# Substitutions in a nanobody against a barstar domain-containing protein

The target was a barstar (barnase inhibitor) domain-containing protein from Ancylobacter.

Target sequence: MGAVCGIEKQRTASMTALIPDWTEVAAFFEPDGRLRDLYVLDAGPDGWQAVIDGLRALDPPAVFEIDGEPGLMPDRIEDVFAVWKRASPSLRWHAGNVVINLHFFRSDDIEFDIDPSDVCEPEDWQALGRFMLWLAGRAQRPVILTPENKPDDILLFCRGAGAAIEVNLTTED

Starting nanobody, numbered sequentially along the chain: QVQLVETGGGLVQPGGSLRLSCTASGFTSSNGLYTWYRQAPGKQRELVAVIEGPEGITNYTDSVRGRFTISRDNTKNMVYLQMNSLKPEDTAVYYCNVLTATSWGQGTQVTVSS

Predicted starting complex, target first:
């Protein structure tokens, strides 16, 4: 049973919400000195391209950086990855108060991180949840939230485009 | 800055219909996510419908599925909620939101009462 600072076990109702209520997820965002990761697993080149096209088209747009300085993101994902030959590419966006950092680490998976201290009240979670739904729709792939660098330790997941966000309640896995 | 204006609420009898509209200004269409939330007295605001992606993929909370239909017009930055077979439980202030919004509109009151 998960708990927030000694809070007694909650009772799970039949939950059909598109984004789970803050009380169901707050424990996942308690600051512990570590980040939280969002993964789009097995996105491949097409999923990557769809996501960066979507992020480029936002208003305000996500900020592309080269060695931490603002720069112009290439149109094609292949050319974005090629930046690694000379510099470190990254991209930053804000879902409300939540800073979301995109890293170009792998061509198969898409990895973002967030600081759990940015998610401290219900509206912060709703903003992040909307981003998770948007991301699943853009990539047409599952989106998961995990502890830092632990893609097998799924806390929250969205199975794909049009799916709700689900809390992983299994303690045996 | 995104500004959201909801309209179309009103008083209806159970079984009736209403169509809500939302104008979102201060951004261009980005194939983004559009949502409708509602907040009943004494309750937290809840997401009831979403439309997302270039193809307009939709989902709904179970309490409204089959009765409510979300749609959008990206060229006008408008989103709509067609509400049919309304029930007293649907009484709430309805709010729209979009992926990039940082604040809520004033909402539009829907009251379902005989």
């Amino acid at each position: 049973m998960g708990a927030v600072c000694g809070i007694e076990k909650q009772r799970t109702a039949s939950m059909t919400a598109l984004i789970p209520d803050w009380t169901e997820v707050a424990a996942f965002f308690e600051p512990d000195g570590r980040l939280r990761d969002l993964y789009v697993l097995d996105a491949g080149p097409d999923g990557w391209q769809a996501v960066i096209d979507g992020l480029r088209a936002l208003d305000p747009p996500a900020v592309f950086e080269i060695d931490g300085e603002p720069g112009l993101m290439p149109d094609r994902i292949e050319d974005v990855f090629a930046v690694w030959k000379r510099a470190s590419p990254s991209l930053r966006w804000h879902a409300g108060n939540v800073v979301i950092n995109l890293h170009f680490f792998r061509s198969d998976d898409i990895e973002f991180d967030i600081d759990p201290s940015d998610v401290c009240e219900p509206e912060d979670w709703q903003a992040l949840g909307r981003f998770m739904l948007w991301l699943a729709g853009r990539a047409q792939r599952p989106v998961i939230l995990t502890p830092e660098n632990k893609p097998d330790d799924i806390l929250l997941f969205c199975r794909g485009a049009g799916a709700a966000i689900e809390v992983n309640l299994t303690t045996e896995d | 800055q995104v500004q959201l204006v909801e309209t179309g609420g009103g008083l209806v009898q159970p079984g009736g219909s209403l169509r809500l509209s939302c104008t979102a200004s201060g951004f261009t269409s980005s194939n983004g996510l559009y949502t409708w939330y509602r907040q009943a007295p004494g309750k937290q605001r809840e997401l009831v419908a979403v439309i997302e992606g270039p193809e307009g993929i939709t989902n709904y909370t179970d309490s409204v599925r089959g009765r409510f239909t979300i749609s959008r017009d990206n060229t006008k930055n408008m989103v709509y909620l067609q509400m049919n077979s309304l029930k007293p439980e649907d009484t709430a202030v309805y709010y729209c939101n979009v992926l990039t919004a940082t604040s809520w509109g004033q909402g539009t009151q829907v009251t379902v009462s005989s």

The structures and binding effects described here, however plausible, were computed rather than measured.

## Trial 1: Leu33→Phe and Ile57→Arg

Together, Leu33→Phe in CDR1 and Ile57→Arg in CDR2 weakened predicted binding. In the starting nanobody, Leu33 rested against the target's Arg130, Leu133 and Trp134, and Ile57 against its Ala161. The variant could not be placed reliably, so its contacts were unknown. Either larger side chain may have crowded the interface, and the starting sequence remained the working design.

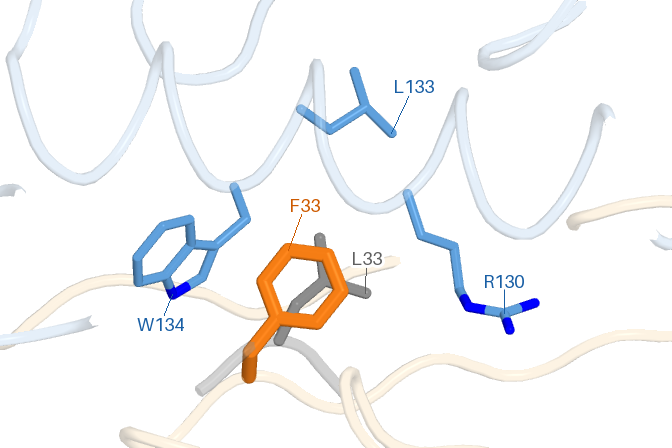
Leu33→Phe, with the old side chain in gray, the new one in orange, and target residues Arg130, Leu133 and Trp134 in blue. Each close-up shows one of several predicted models, with close polar atoms joined by dashes; some don't hold up in repeat predictions, and the text doesn't count them.

## Trial 2: Asn31→Tyr

Predicted binding was much weaker with Asn31→Tyr in CDR1, which was discarded. The asparagine had only grazed the target's Trp134 and Arg138. No dependable pose emerged for the variant, though a bulky aromatic ring may have needed more room than this site offered.

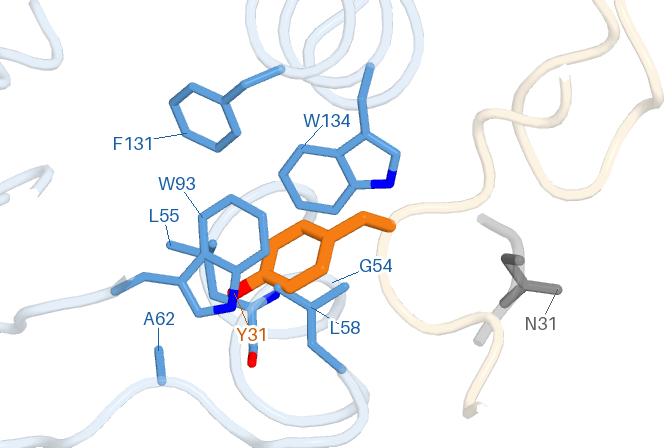
Asn31→Tyr overlaid on the earlier pose, with target residues including Leu58, Trp93 and Trp134.

## Trial 3: Glu52→Gln

Glu52→Gln in CDR2 left predicted binding essentially unchanged. The glutamate had hydrogen-bonded to the target backbone at Gly162, whereas the glutamine did so at Leu133. An amide can donate a hydrogen bond to a backbone carbonyl, which may explain the new partner. The exchange was apparently even, and the working design kept Glu52.

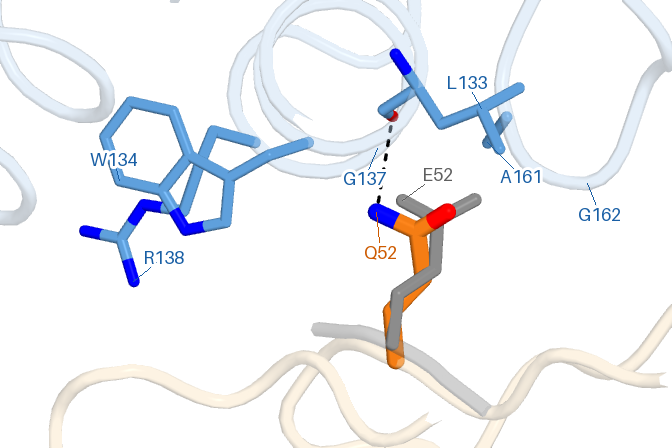
Glu52→Gln, with target residues including Leu133, Trp134 and Gly162.

## Trial 4: Leu33→Arg

Leu33→Arg made predicted binding much weaker and was dropped. Leucine had offered a compact, nonpolar surface to the target's Arg130, Leu133 and Trp134. The variant's placement was uncertain, but a long, positively charged side chain would plausibly be ill-suited to a hydrophobic patch bordered by another arginine.

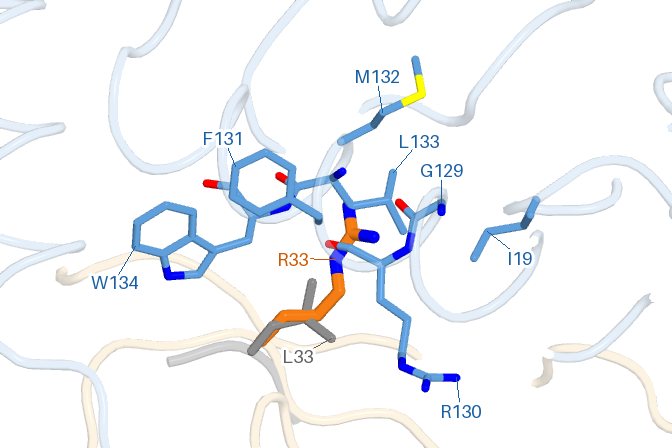
Leu33→Arg superimposed on the earlier pose, with target residues including Arg130, Leu133 and Trp134.

## Trial 5: Leu33→Gly and Asn59→Val

Pairing Leu33→Gly with Asn59→Val gave much weaker predicted binding, and neither was kept. Asn59, in CDR2, had lain against the target's Leu18 and hydrogen-bonded to the backbone of its Gly162. A valine side chain cannot form that bond, and glycine has nothing to replace the packing of Leu33. With both changed and no trustworthy pose, the loss could not be assigned to either.

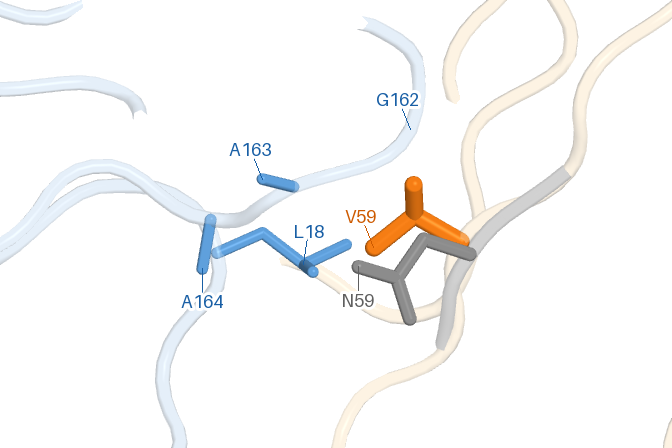
Asn59→Val laid over the earlier pose, with target residues Leu18, Gly162, Ala163 and Ala164.

## Trial 6: Phe27→Glu

With Phe27→Glu in CDR1, predicted binding became far weaker, so Phe27 stayed. It had only brushed the target's Asp59, too little contact to explain the loss, and the variant had no reliable pose. Glutamate may have repelled that aspartate, or the phenylalanine may have supported the shape of its own loop.

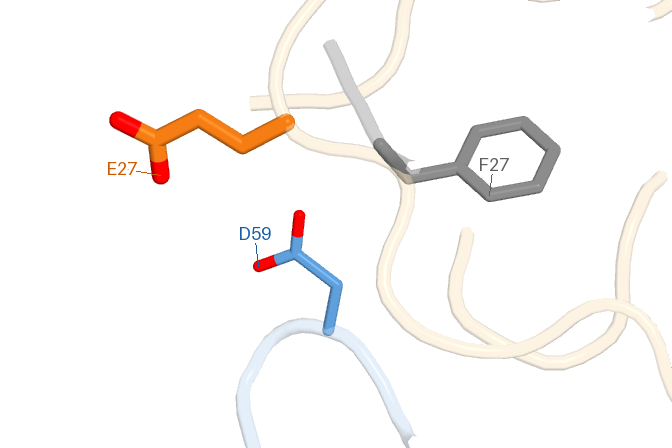
Phe27→Glu overlaid on the earlier pose, with the target's Asp59.

## Trial 7: Ser30→Asp

Ser30→Asp in CDR1 strengthened predicted binding and entered the working design. Neither serine nor aspartate touched the target consistently, so direct contacts did not account for the gain. An effect on loop conformation or longer-range electrostatics was possible.

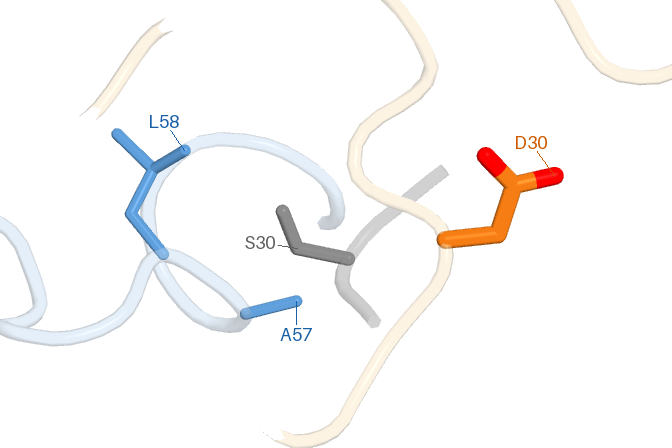
Ser30→Asp, with target residues Ala57 and Leu58.

## Trial 8: Asn97→Gln and Leu99→Phe

Two CDR3 substitutions, Asn97→Gln and Leu99→Phe, jointly made predicted binding weaker. Gln97 settled against the target's Arg130, which asparagine had scarcely reached. Phe99 kept leucine's contacts with the target's Trp93, Arg130 and Trp134 and added Leu58 and Phe131.

Elsewhere, the binder's Asn31 gained packing and a hydrogen bond at the target's Gly54, but Leu33 lost contact with target Arg130, and Thr100 with target Asp59. The larger side chains may have displaced their neighbours, a reminder that new contacts need not improve the overall fit. Neither substitution was retained.

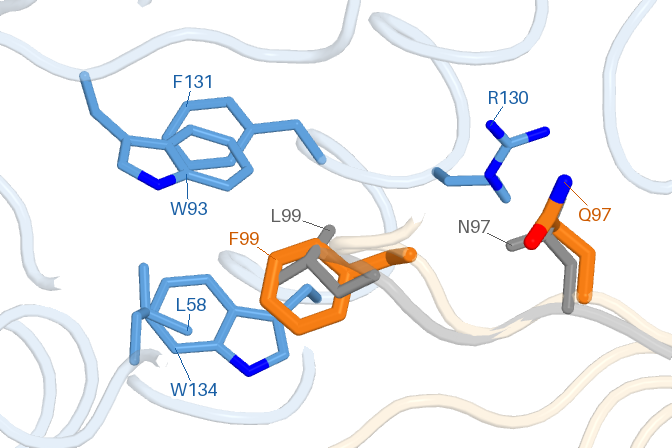
Asn97→Gln and Leu99→Phe, with target residues Leu58, Trp93, Arg130, Phe131 and Trp134.

## Trial 9: Asn31→Lys

Much weaker predicted binding followed Asn31→Lys, which was set aside. In the working design, the backbone of Asn31 now hydrogen-bonded to the target's Trp134. The variant could not be positioned with confidence. Lysine, like tyrosine before it, may have been too large for a loop lying this close to the target.

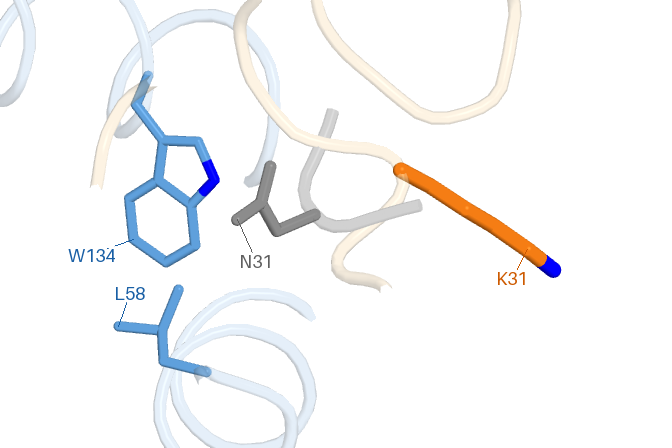
Asn31→Lys, with target residues Leu58 and Trp134.

## Trial 10: Tyr34→Gln and Glu52→Gln

Predicted binding was stronger with Tyr34→Gln and Glu52→Gln, and both joined Asp30 in the working design. Position 34, in CDR1, made no lasting target contact before or after. Gln52 again moved the hydrogen bond from the target's Gly162 backbone to that of Leu133, while the binder's Thr100 lost contact with target Asp59.

Because Glu52→Gln alone had been neutral, the gain may have involved Gln34 or the combination. However, Tyr34→Gln was never tried alone, and the earlier trial lacked Asp30, so neither could be credited.

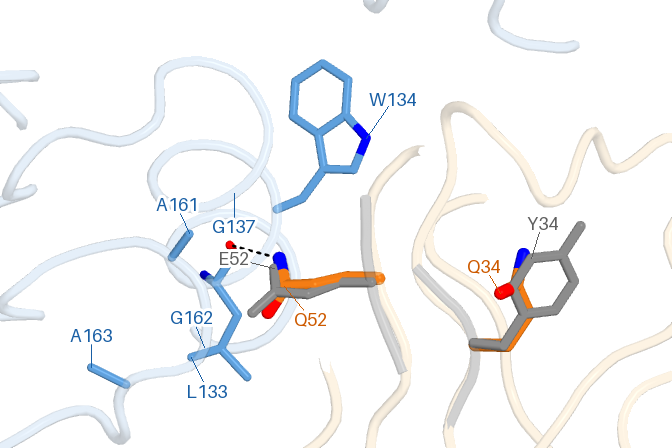
Tyr34→Gln and Glu52→Gln, with target residues including Leu133, Trp134 and Gly162.

## Trial 11: Glu55→Tyr

Glu55→Tyr in CDR2 greatly weakened predicted binding and was rejected. Neither residue had a stable contact with the target, leaving the result without a direct explanation. Replacing a charged, well-hydrated side chain with an aromatic ring might have altered the loop or the binder's charge balance.

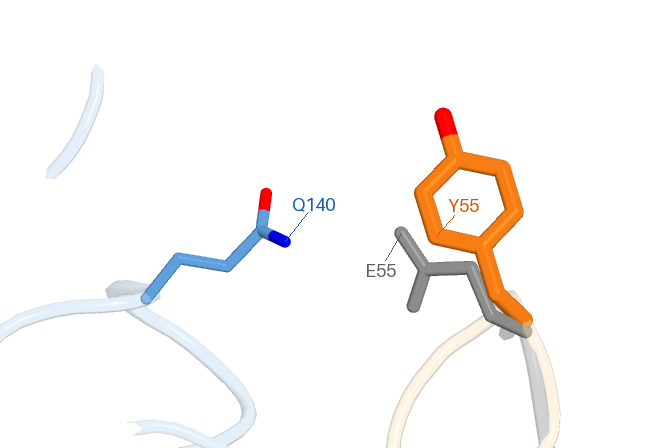
Glu55→Tyr, with the target's Gln140.

## Trial 12: Thr35→His

The CDR1 substitution Thr35→His left predicted binding far weaker, and threonine was retained. It had made only glancing contact with the target's Arg130. No convincing pose was found for the variant, but an imidazole ring may not have fitted the space occupied by the small threonine.

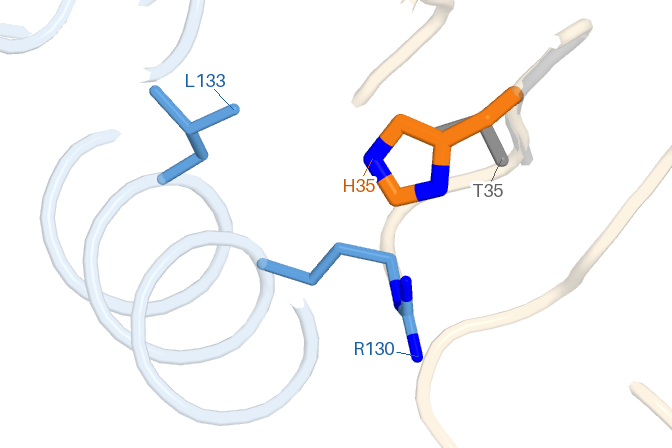
Thr35→His superimposed on the earlier pose, with target residues Arg130 and Leu133.

## Trial 13: Ile57→Asn

After Ile57→Asn, predicted binding was weaker. Isoleucine had nestled against the target's Ala161, whereas asparagine merely skimmed Ala161 and Gly162. A polar amide was probably a poorer partner for alanine's methyl group than a branched hydrocarbon. Ile57 stayed in the working design.

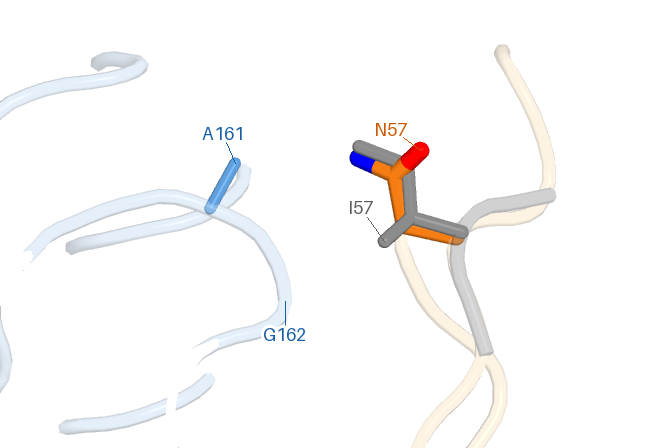
Ile57→Asn, with target residues Ala161 and Gly162.

## Trial 14: Asn59→His

Asn59→His produced much weaker predicted binding and was not carried forward. Asparagine had combined packing against the target's Leu18 with a hydrogen bond to its Gly162 backbone. The variant's pose was uncertain. Histidine can also form hydrogen bonds, so the site may have depended on asparagine's particular size and geometry, which the earlier valine also lacked.

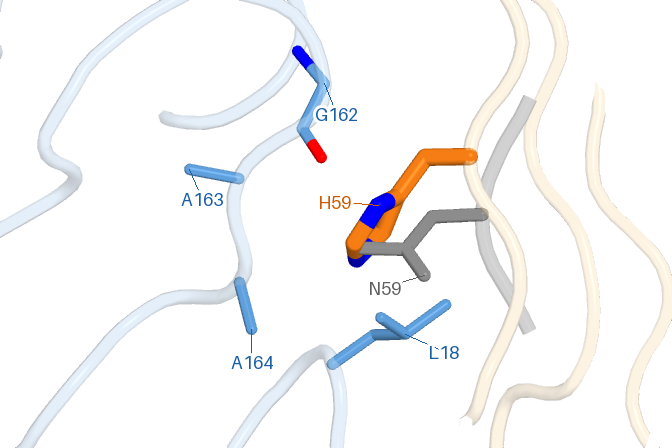
Asn59→His, with target residues Leu18, Gly162, Ala163 and Ala164.

## Trial 15: Glu55→Asp

Glu55→Asp gave stronger predicted binding and became part of the working design. Like glutamate, aspartate made no persistent target contact. Elsewhere, the binder's Asn31 came to rest against target Gly54, and its Thr61 took over from Val50 in touching target Leu18. The shorter side chain may have subtly changed how the nanobody sat. Taken with the tyrosine result, this suggested a preference for a small acidic residue.

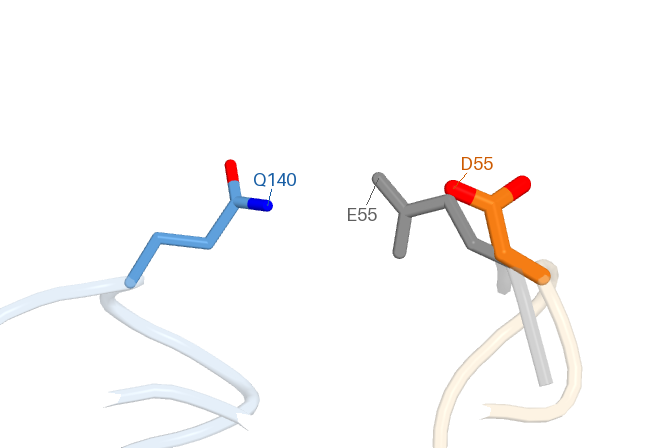
Glu55→Asp, with the target's Gln140.

## Trial 16: Asn31→Ser and Thr100→Ala

Combining Asn31→Ser with Thr100→Ala in CDR3 weakened predicted binding, so the working design was unchanged. Ser31 preserved the backbone hydrogen bond to the target's Trp134, but lost asparagine's packing against target Gly54 and its hydrogen bonds to the Gly54 backbone and Arg138. Ala100 gave up threonine's contact with target Leu58 and only grazed Asp59 and Trp93.

The binder's Val50 also replaced Thr61 against target Leu18. Both shortened side chains lost interactions, so either could have contributed.

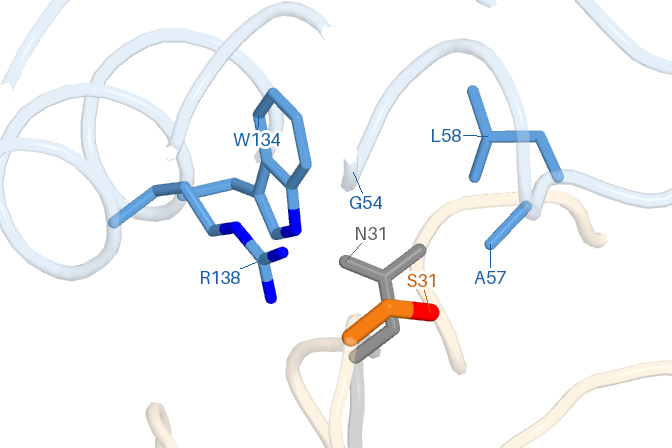
Asn31→Ser, with target residues including Gly54, Trp134 and Arg138.

## The final design: Ser30→Asp, Tyr34→Gln, Glu52→Gln and Glu55→Asp

The best design was the one from trial 15, with predicted binding much stronger than at the start and a confidently modelled interface.

Final sequence: QVQLVETGGGLVQPGGSLRLSCTASGFTSDNGLQTWYRQAPGKQRELVAVIQGPDGITNYTDSVRGRFTISRDNTKNMVYLQMNSLKPEDTAVYYCNVLTATSWGQGTQVTVSS

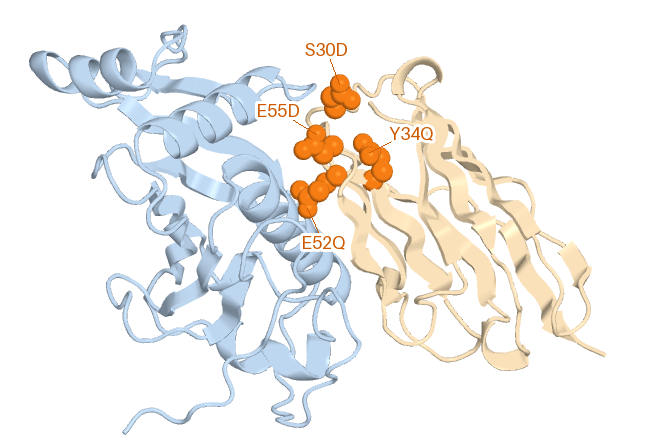
The whole final complex, with the target in pale blue, the binder in pale orange, and side chains that differ from the start as orange spheres.

## What this target wants from a binder

The predictions favored medium-sized hydrophobic side chains against the target helix bearing Arg130 and Trp134, supplied by the binder's Leu33 and Leu99. Ile57 similarly suited target Ala161, while Thr100 met target Leu58. The framework contributed too, although it was never varied: Tyr37 hydrogen-bonded to target Gln126 and Arg130, Trp104 to target Glu123, and Leu47, Thr61 and Asp62 covered the target loop containing Thr16, Leu18 and Ile19.

Among the polar contacts, the predictions favored asparagine at binder position 31, facing target Gly54, Trp134 and Arg138, and at position 59, facing target Leu18 and Gly162. Position 52 accepted either glutamate or glutamine as a partner for the target backbone. Outside direct contact, aspartate was favored at positions 30 and 55, as was Gln34 when introduced with Gln52.

The predictions argued against larger residues at binder positions 31, 35 and 59, arginine at 33, glutamate at 27, tyrosine at 55, asparagine at 57, and enlarging 97 and 99 together. Overall, they favored preserving the hydrophobic core of the interface and adjusting polar residues around it.